Tuning a minibinder against a carbonic anhydrase

A tryptophan in a surface loop offers a binder a broad, flat ring to gather hydrophobic side chains around. One such tryptophan marked the site used here, on a carbonic anhydrase from Cystobacterineae. A script mutated a helical minibinder of 64 residues step by step, each time starting from the best version so far, which I call the working design. Every verdict on binding came from a prediction, and the structures too were computed, not measured.

The target sequence: MSAPYVSRVPFESVHPKTLAVYCSDGRFTEAVEDLARHLGHPRIDTLTLPGGPALLNRWASDYLESEGFTKAARFLIESHHIEDVLLLAHAGCGYYHAKHSALGPDIAVEQQLKDLHFGAKELQTAYPHLRIHLYYVRPHGKTIEFEPILREG

The starting binder: MSKIEDLEEVLEIIREKASPEDVKKFEKAFEEYKRTGDPYVLGYLGLDDVVFKYFDDVIHVFRR

Here is the predicted structure of the unmutated complex.
């Protein structure tokens, strides 16, 4: 029988106070963690599914998926006393291309931005204390660029 | 409640509060959703834009 693998990463029992909501596309996972560290958040909770923040806009997504995702976000915010939320949408997201393919890539980006703003509005209204940060994520040569998105409300 | 029931409640509020142009946009998108069963038409026909514009008027539907 093979021995279990023991990770070199120390366990920290105190929950992080930052939640990142983003697409489950693994090409961006390490970069999102890097961004969070850059912003002063060395550990984060994560909430991911295909589409990420798309699922926070119940009025433009599948209702059951959105309900479950939104409930999960609320559970984390409340139970782990989250103070900061990062909402991230990335270029070339397969979820958006599958759901909005008839409208072309510019419409997909437009919907991604609407979903970021909708998710932020909904969470901020429910949890006035949150600091909510929006990013649009793109490949940039061999690296990854995070464009901050200004909130409208 | 179902998504249809929630949208019907929002529509009642939109008819009361929104401009005739916004009401028509909402109604068109909602009818297309009911016809197709495709929730993503609501985004690209702009129903979510109307909901966002009148968010404070319809927030209680979101919170139940």
């Amino acid at each position: 029988m093979s021995a279990p693998y023991v990770s070199r990463v120390p366990f920290e029992s105190v929950h992080p106070k930052t939640l990142a909501v983003y697409c489950s596309d693994g090409r961006f996972t390490e970069a999102v963690e890097d961004l969070a560290r850059h912003l002063g958040h060395p550990r984060i909770d994560t909430l991911t599914l295909p589409g990420g923040p798309a699922l926070l806009n119940r009025w433009a997504s599948d209702y059951l998926e959105s309900e479950g995702f939104t409930k999960a976000a609320r559970f984390l915010i409340e139970s782990h006393h989250i103070e900061d939320v990062l909402l991230l949408a990335h270029a070339g997201c397969g979820y958006y291309h599958a759901k909005h393919s008839a409208l072309g890539p510019d419409i997909a980006v437009e919907q991604q931005l609407k979903d970021l703003h909708f998710g932020a509005k909904e969470l901020q209204t429910a949890y006035p204390h949150l600091r909510i940060h929006l990013y649009y994520v793109r490949p940039h040569g061999k690296t990854i660029e995070f464009e901050p998105i200004l909130r409208e409300g | 409640m179902s998504k249809i029931e929630d949208l019907e409640e929002v529509l009642e509020i939109i008819r009361e509060k929104a401009s005739p142009e916004d009401v028509k946009k909402f109604e068109k998108a909602f009818e297309e959703y009911k016809r197709t069963g495709d929730p993503y038409v609501l985004g690209y026909l702009g129903l979510d834009d109307v909901v966002f514009k009148y968010f404070d008027d319809v927030i209680h539907v979101f919170r139940r």

In the starting model, the binder surrounded that tryptophan, the target's W59, with side chains from its first, third and fourth helices, including L7, V10, L42 and V51. The fourth helix also lay along a target helix carrying K114, F118, K121 and T125, while the third reached the target's Y95, K99 and L103.

The first step combined K3M and V51L. In the binder's first helix, K3 had hydrogen-bonded to the backbone of target residues R58 and S61 and rested against Y63. In the fourth, V51 had touched the target's W59 and F118. The pair ranked far lower than the start and was dropped, with no reliable bound arrangement to inspect. Methionine cannot make lysine's hydrogen bonds, and leucine may have crowded the aromatic rings, but either mutation could have been responsible.

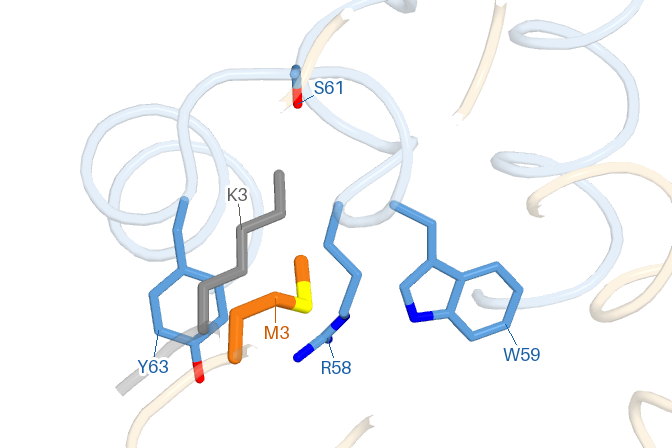
K3M beside target residues R58, W59, S61 and Y63, with the old side chain in gray, the new one in orange and the target's residues in blue. Dashes in these pictures mark polar contacts in a single prediction; the discussion ignores those that don't recur across predictions.

Next came D6I, replacing a first-helix aspartate that lay against the target's W59 and hydrogen-bonded to Y63. The ranking hardly moved, and the starting sequence remained the working design. Isoleucine only grazed Y63, while the target's F118 gained contact with binder D48 and lost it with binder F62. The hydrogen bond to Y63 seemed dispensable in this setting.

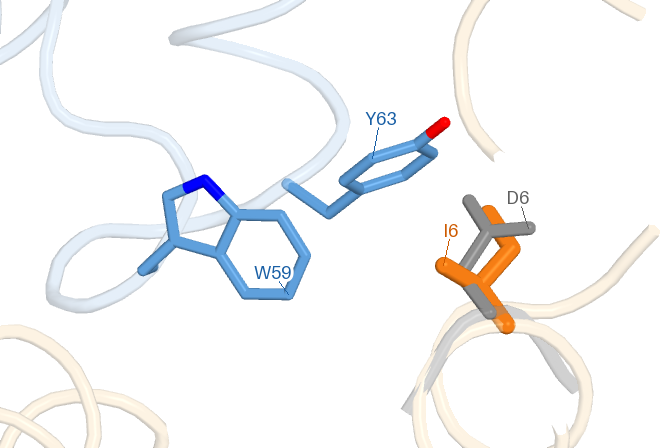
D6I with the target's W59 and Y63.

F62Y added a hydroxyl to a ring near the end of the binder's fourth helix, where phenylalanine had met the target's W59 and F118. This made a much poorer predicted binder, which could not be placed on the target with confidence and was discarded. One possible reason is that the hydroxyl found neither room nor a hydrogen-bond partner among those rings.

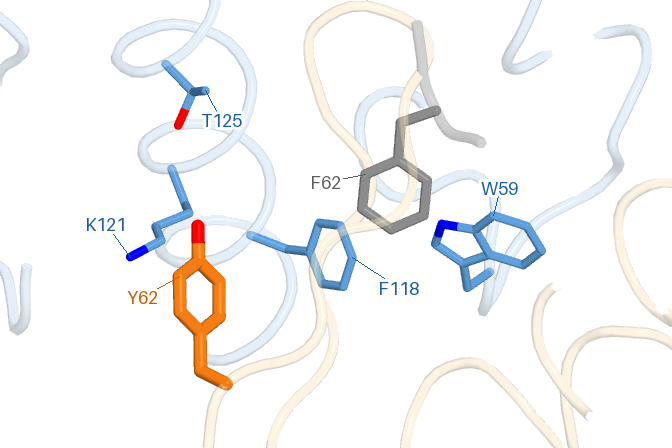
F62Y laid onto the earlier design's pose, with target residues W59, F118, K121 and T125.

The following step exchanged two fourth-helix phenylalanines through F52N and F62V. F52 had lain against the target's H117, F118 and K121, and F62 against W59 and F118. The variant outperformed the start in silico and became the working design. N52 kept contact with F118 and hydrogen-bonded to K121 through both side chain and backbone, while V62 touched the target's W59 and E122.

Elsewhere, binder D6 gained a salt bridge to target R58, binder L47 reached W59, and the backbone of binder M1 bonded to target Y63. A small nonpolar residue at 62 may have let the helices settle differently, which would fit the tyrosine result, though neither mutation was tested alone.

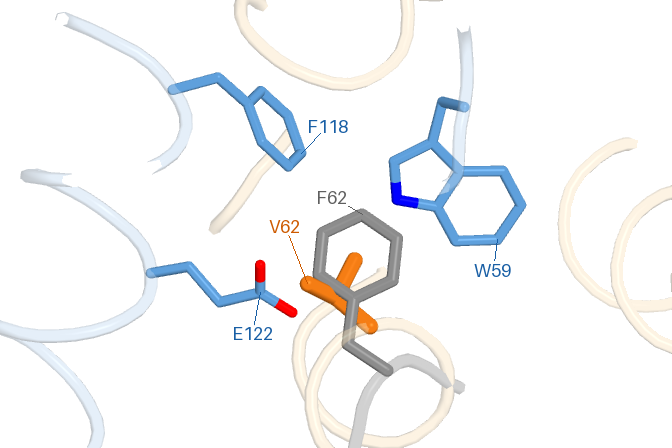
F62V with the target's W59, F118 and E122.

D6L then put leucine in place of the aspartate now paired with the target's R58. It was predicted to weaken binding sharply and was not kept. Leucine leaned on W59, but the salt bridge was gone, and binder residues D48 and F55 lost their respective contacts with target W59 and F118. The earlier isoleucine had no salt bridge to lose, which may explain why two similar substitutions fared so differently.

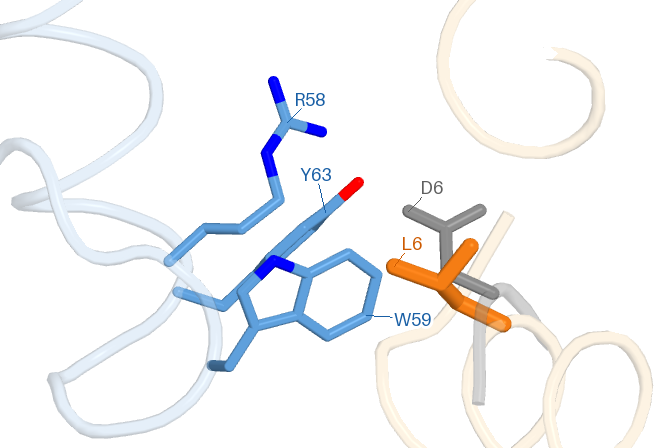
D6L with target residues R58, W59 and Y63.

D6E lengthened that same partner of target R58 while keeping its charge, and it came with R64V at the binder's tip, which had no consistent target contact. Together they ranked lower, leaving the working design unchanged. E6 preserved the salt bridge and touched W59, and V64 met the target's E122. However, binder K3 lost its contacts with target S61 and Y63 and sat near the positive charge of R58, and the bond from binder M1 to Y63 disappeared. The longer acid may have displaced the first helix, although the valine could also have contributed.

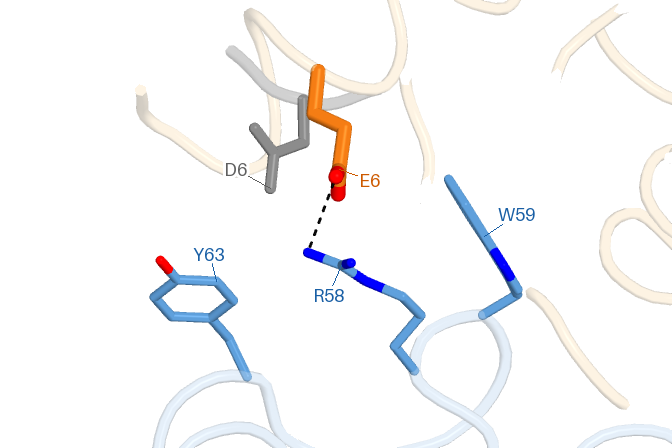
D6E with target residues R58, W59 and Y63.

F55W enlarged a fourth-helix ring that sat against the target's F118, K121, E122 and T125. The mutation was expected to hurt, so phenylalanine stayed. Tryptophan retained those neighbours and added a hydrogen bond to T125, but binder D48 traded its contacts with target W59 and A60 for F118, and binder M1 let go of Y63. A local gain seemed to have been paid for elsewhere in the interface.

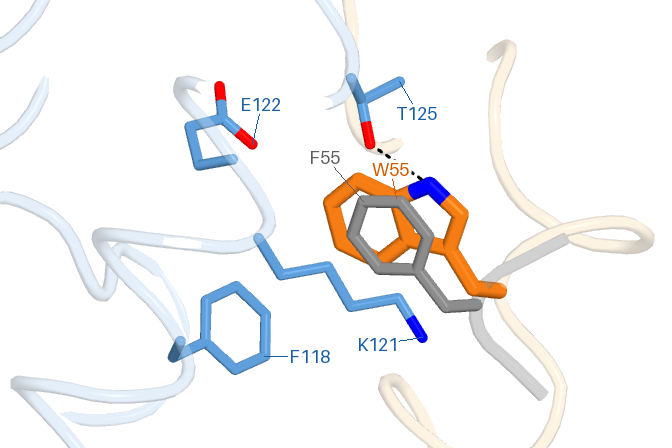
F55W among the target's F118, K121, E122 and T125.

In the binder's third helix, P39L replaced a proline that nestled against S61 and D62 of the target loop. The variant underperformed badly in silico and was set aside, having yielded no trustworthy pose. Proline is compact and restricts the backbone, so leucine might have crowded the loop or altered the shape of the binder there.

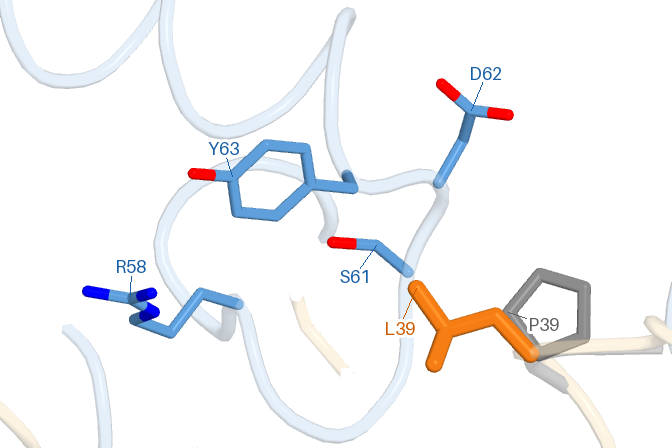
P39L beside target residues R58, S61, D62 and Y63.

R63L changed an arginine at the end of the fourth helix that had touched the target's A126. The result was a better predicted binder, and it was carried forward along with F52N and F62V. The backbone of L63 hydrogen-bonded to target R74, binder V62 picked up target F118, and binder F55 lost target E122. Since the new bond did not involve leucine's side chain, the benefit may have come from removing a positive charge near R74.

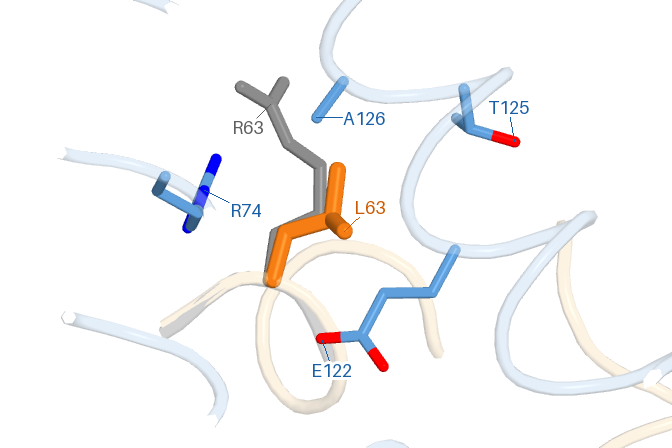
R63L with the target's R74, E122, T125 and A126.

The next step paired D48Y with N52F. Binder D48, in the fourth helix, had hydrogen-bonded to the target's N57 and Q111, touched W59 and A60, and formed a salt bridge with K114, while lying close to the like-charged D115. Binder N52 had touched F118 and bonded to K121. This variant ranked far below the working design and was dropped. No dependable complex emerged. Losing the aspartate's polar network was a plausible cause, but this step could not separate the mutations.

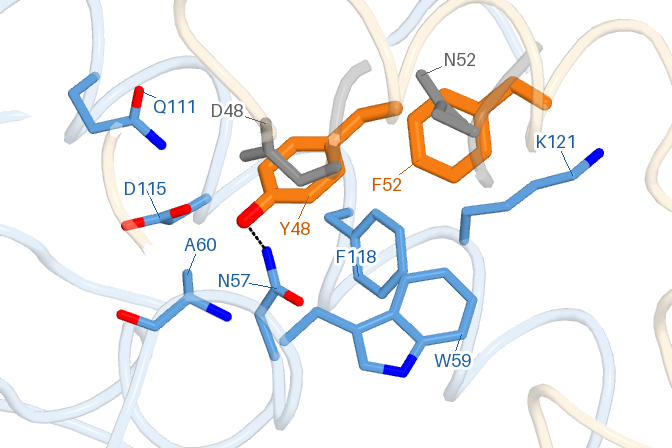
D48Y and N52F with target residues N57, W59, A60, Q111, D115, F118 and K121.

D48Y was also tried with K3L, altering both the aspartate that engaged target N57, Q111 and K114 and the lysine that held the target backbone at R58 and S61. Predicted binding fell steeply, and neither mutation was adopted. The binder's position was again uncertain. Both mutations removed charged hydrogen-bonding groups, though suspicion now leaned toward the tyrosine shared with the previous step.

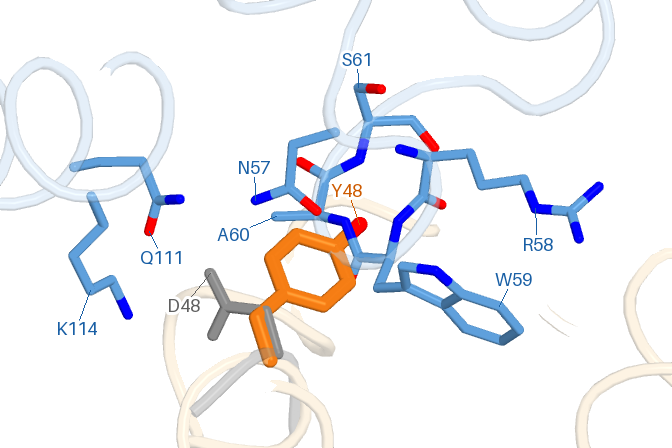
D48Y laid onto the earlier design's pose, with target residues N57, R58, W59, A60, S61, Q111 and K114.

L42I and D49V came together. In the third helix, L42 had been part of the cluster around target W59, and in the fourth, D49 had lain against target K114 and formed a salt bridge with it. The combination was expected to hurt greatly and was rejected. With no credible pose, the cause remained open: a salt bridge was removed, and both new side chains branch close to the backbone, which helices tend to disfavor.

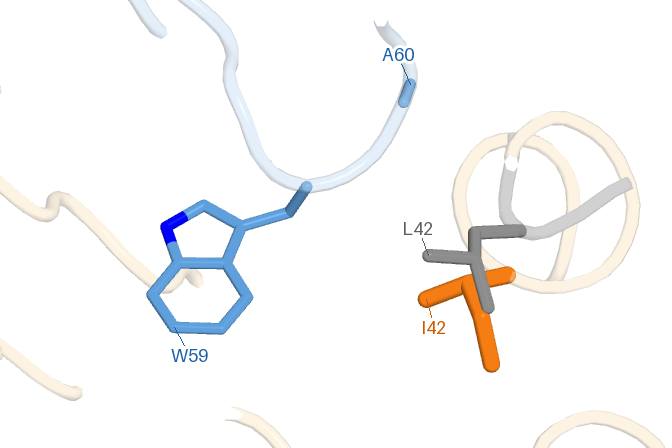
L42I laid onto the earlier design's pose, beside the target's W59 and A60.

Another step joined F55I to R64K. Binder F55 had covered the target's F118, K121 and T125, whereas binder R64 only brushed R58. A far poorer predicted binder resulted, and the working design stood. The model offered no firm placement. Because the terminal swap kept its charge and involved little contact, loss of the broad ring at 55 seemed the likelier cause.

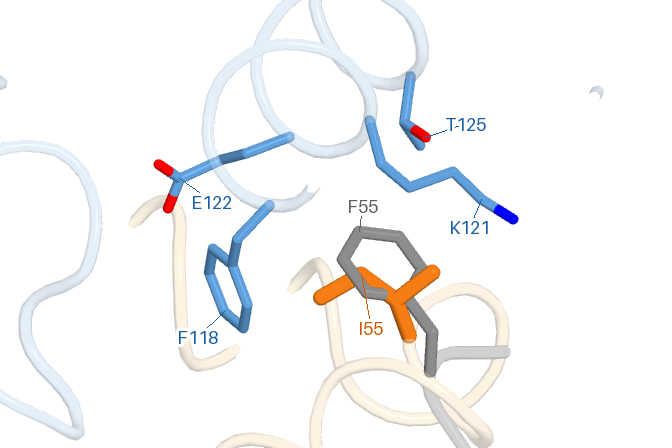
F55I among target residues F118, K121, E122 and T125.

Y40F removed a hydroxyl in the third helix, and the accompanying D48E added a methylene to the partner of target N57, Q111 and K114. Y40 had touched the target's S61, D62, Y95, K99 and H100, hydrogen-bonding to Y95 and the backbone of D62. These mutations were predicted to weaken binding severely and were left behind, with the bound geometry unresolved. The hydroxyl, the exact reach of the acid, or both apparently mattered, however conservative the swaps looked.

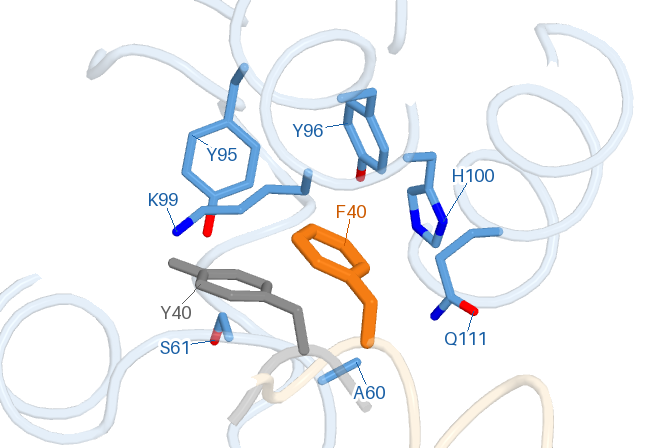
Y40F with the target's A60, S61, Y95, Y96, K99, H100 and Q111.

D48Y was then made alone, replacing the aspartate held among the target's N57, Q111 and K114. It ranked far lower, and aspartate was retained. There was no convincing pose, so this mutation was enough to reproduce the drop seen in both earlier pairings. The site probably suited a short acid, whose hydrogen bonds and salt bridge outweighed any repulsion from target D115.

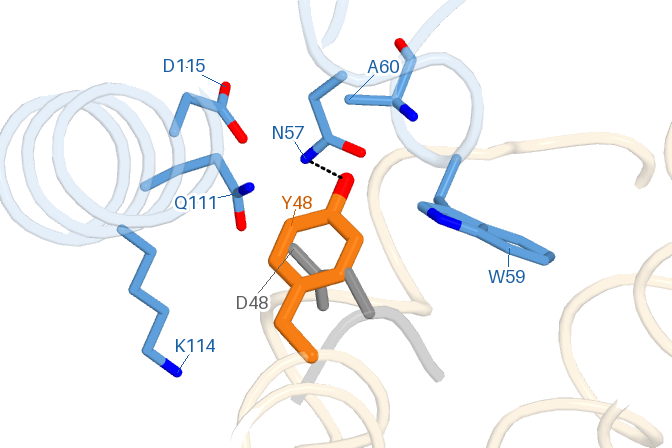
D48Y with target residues N57, W59, A60, Q111, K114 and D115.

E32A and N52F followed. E32, in the binder's second helix, had no lasting contact with the target, and N52 had touched target F118 and hydrogen-bonded to K121. The pair ranked higher and became the working design, with F62V and R63L still in place. A32 likewise made no regular contact, while the restored F52 lay against the target's H117, F118 and K121.

An aromatic face may have suited this patch better than asparagine's hydrogen bonds, hinting that valine at 62 had driven the earlier gain. Still, the contacts could not reveal what alanine contributed, and it might have stabilized its helix.

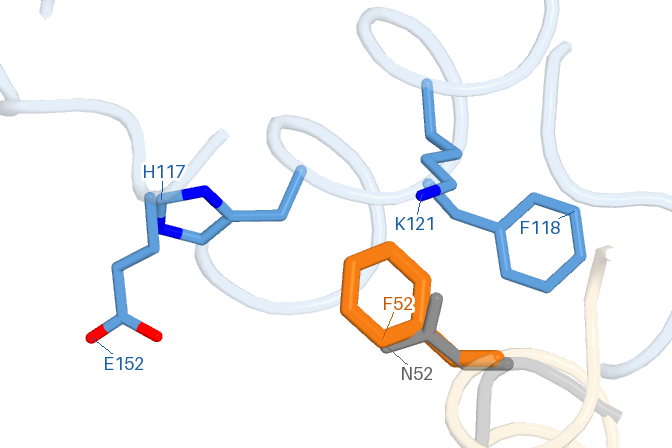
N52F with the target's H117, F118, K121 and E152.

D6Q was combined with F55W. Binder D6 had a salt bridge to target R58 and a hydrogen bond to Y63, and binder F55 rested on target F118, K121 and T125. The variant underperformed in silico and was not carried forward. Q6 touched W59 but made neither polar interaction. W55 hydrogen-bonded to T125 and met K121 and E122, but left F118. Amid other shifts, binder K3, L47 and V51 lost contacts with target S61, W59 and F118, respectively. Both the missing charge and the bulkier ring were plausible costs.

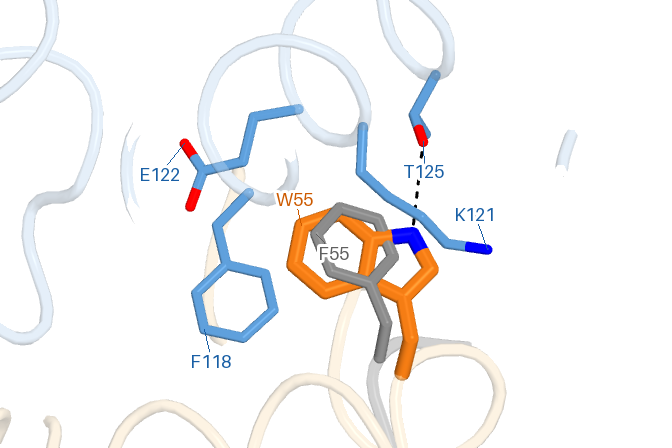
F55W beside target residues F118, K121, E122 and T125.

F55W was also paired with K3L, changing the ring on target F118, K121 and T125 and the lysine that engaged target R58, S61 and Y63. This was a poorer predicted binder, and the working design was kept. L3 lay against W59 and Y63 without lysine's hydrogen bonds, and W55 again bonded to T125. The backbone of binder V62 gained a bond to target R58, while binder P39 lost target D62. Tryptophan had already lowered the ranking alone, so leucine's share was unclear, but a modelled complex could evidently form without K3.

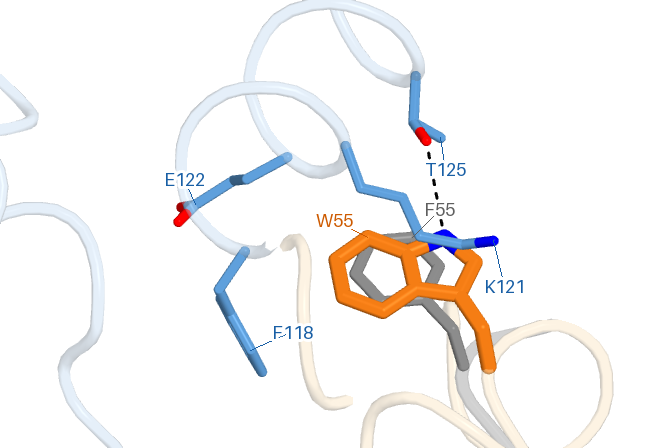
F55W with the target's F118, K121, E122 and T125.

The best design overall therefore came from the E32A and N52F step. It differed from the start by E32A, F62V and R63L, since position 52 had returned to phenylalanine. It ranked far higher than the starting binder, and its interface was predicted with confidence.

Its sequence: MSKIEDLEEVLEIIREKASPEDVKKFEKAFEAYKRTGDPYVLGYLGLDDVVFKYFDDVIHVVLR

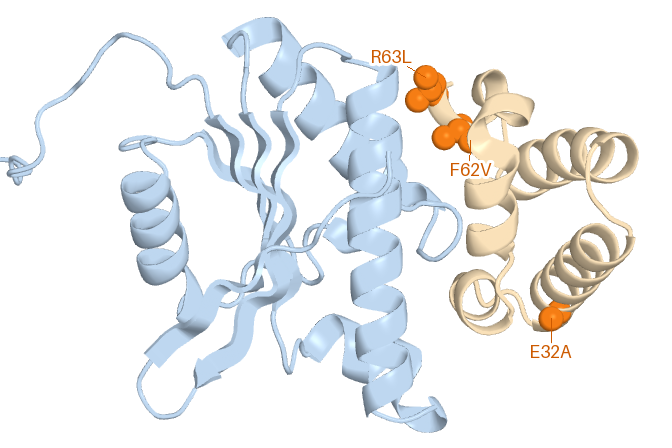
The whole final complex, with the target in pale blue, the binder in pale orange and the side chains that differ from the start as orange spheres.

The predictions favored a binder that enclosed the target's W59 with aliphatic side chains, here L7, V10, L42, L47, V51, V61 and V62, and laid phenylalanines 52 and 55 over the target helix around F118 and K121. The clearest polar preference was aspartate at binder position 48, facing target N57, Q111 and K114. Aspartate at 6 was favored once it paired with target R58, as were proline at 39 against the target loop and uncharged leucine at 63 near target R74. Binder K3, Y40 and D49 supplied further polar contacts, to the target's loop backbone, Y95 and K114, although none was changed alone.

The predictions argued against tyrosine at binder positions 48 and 62, tryptophan at 55, leucine at 39, and leucine in place of a salt-bridged aspartate at 6. On this surface they favored side chains that fitted the existing packing and preserved the charge pairs, even where a larger residue offered an extra hydrogen bond.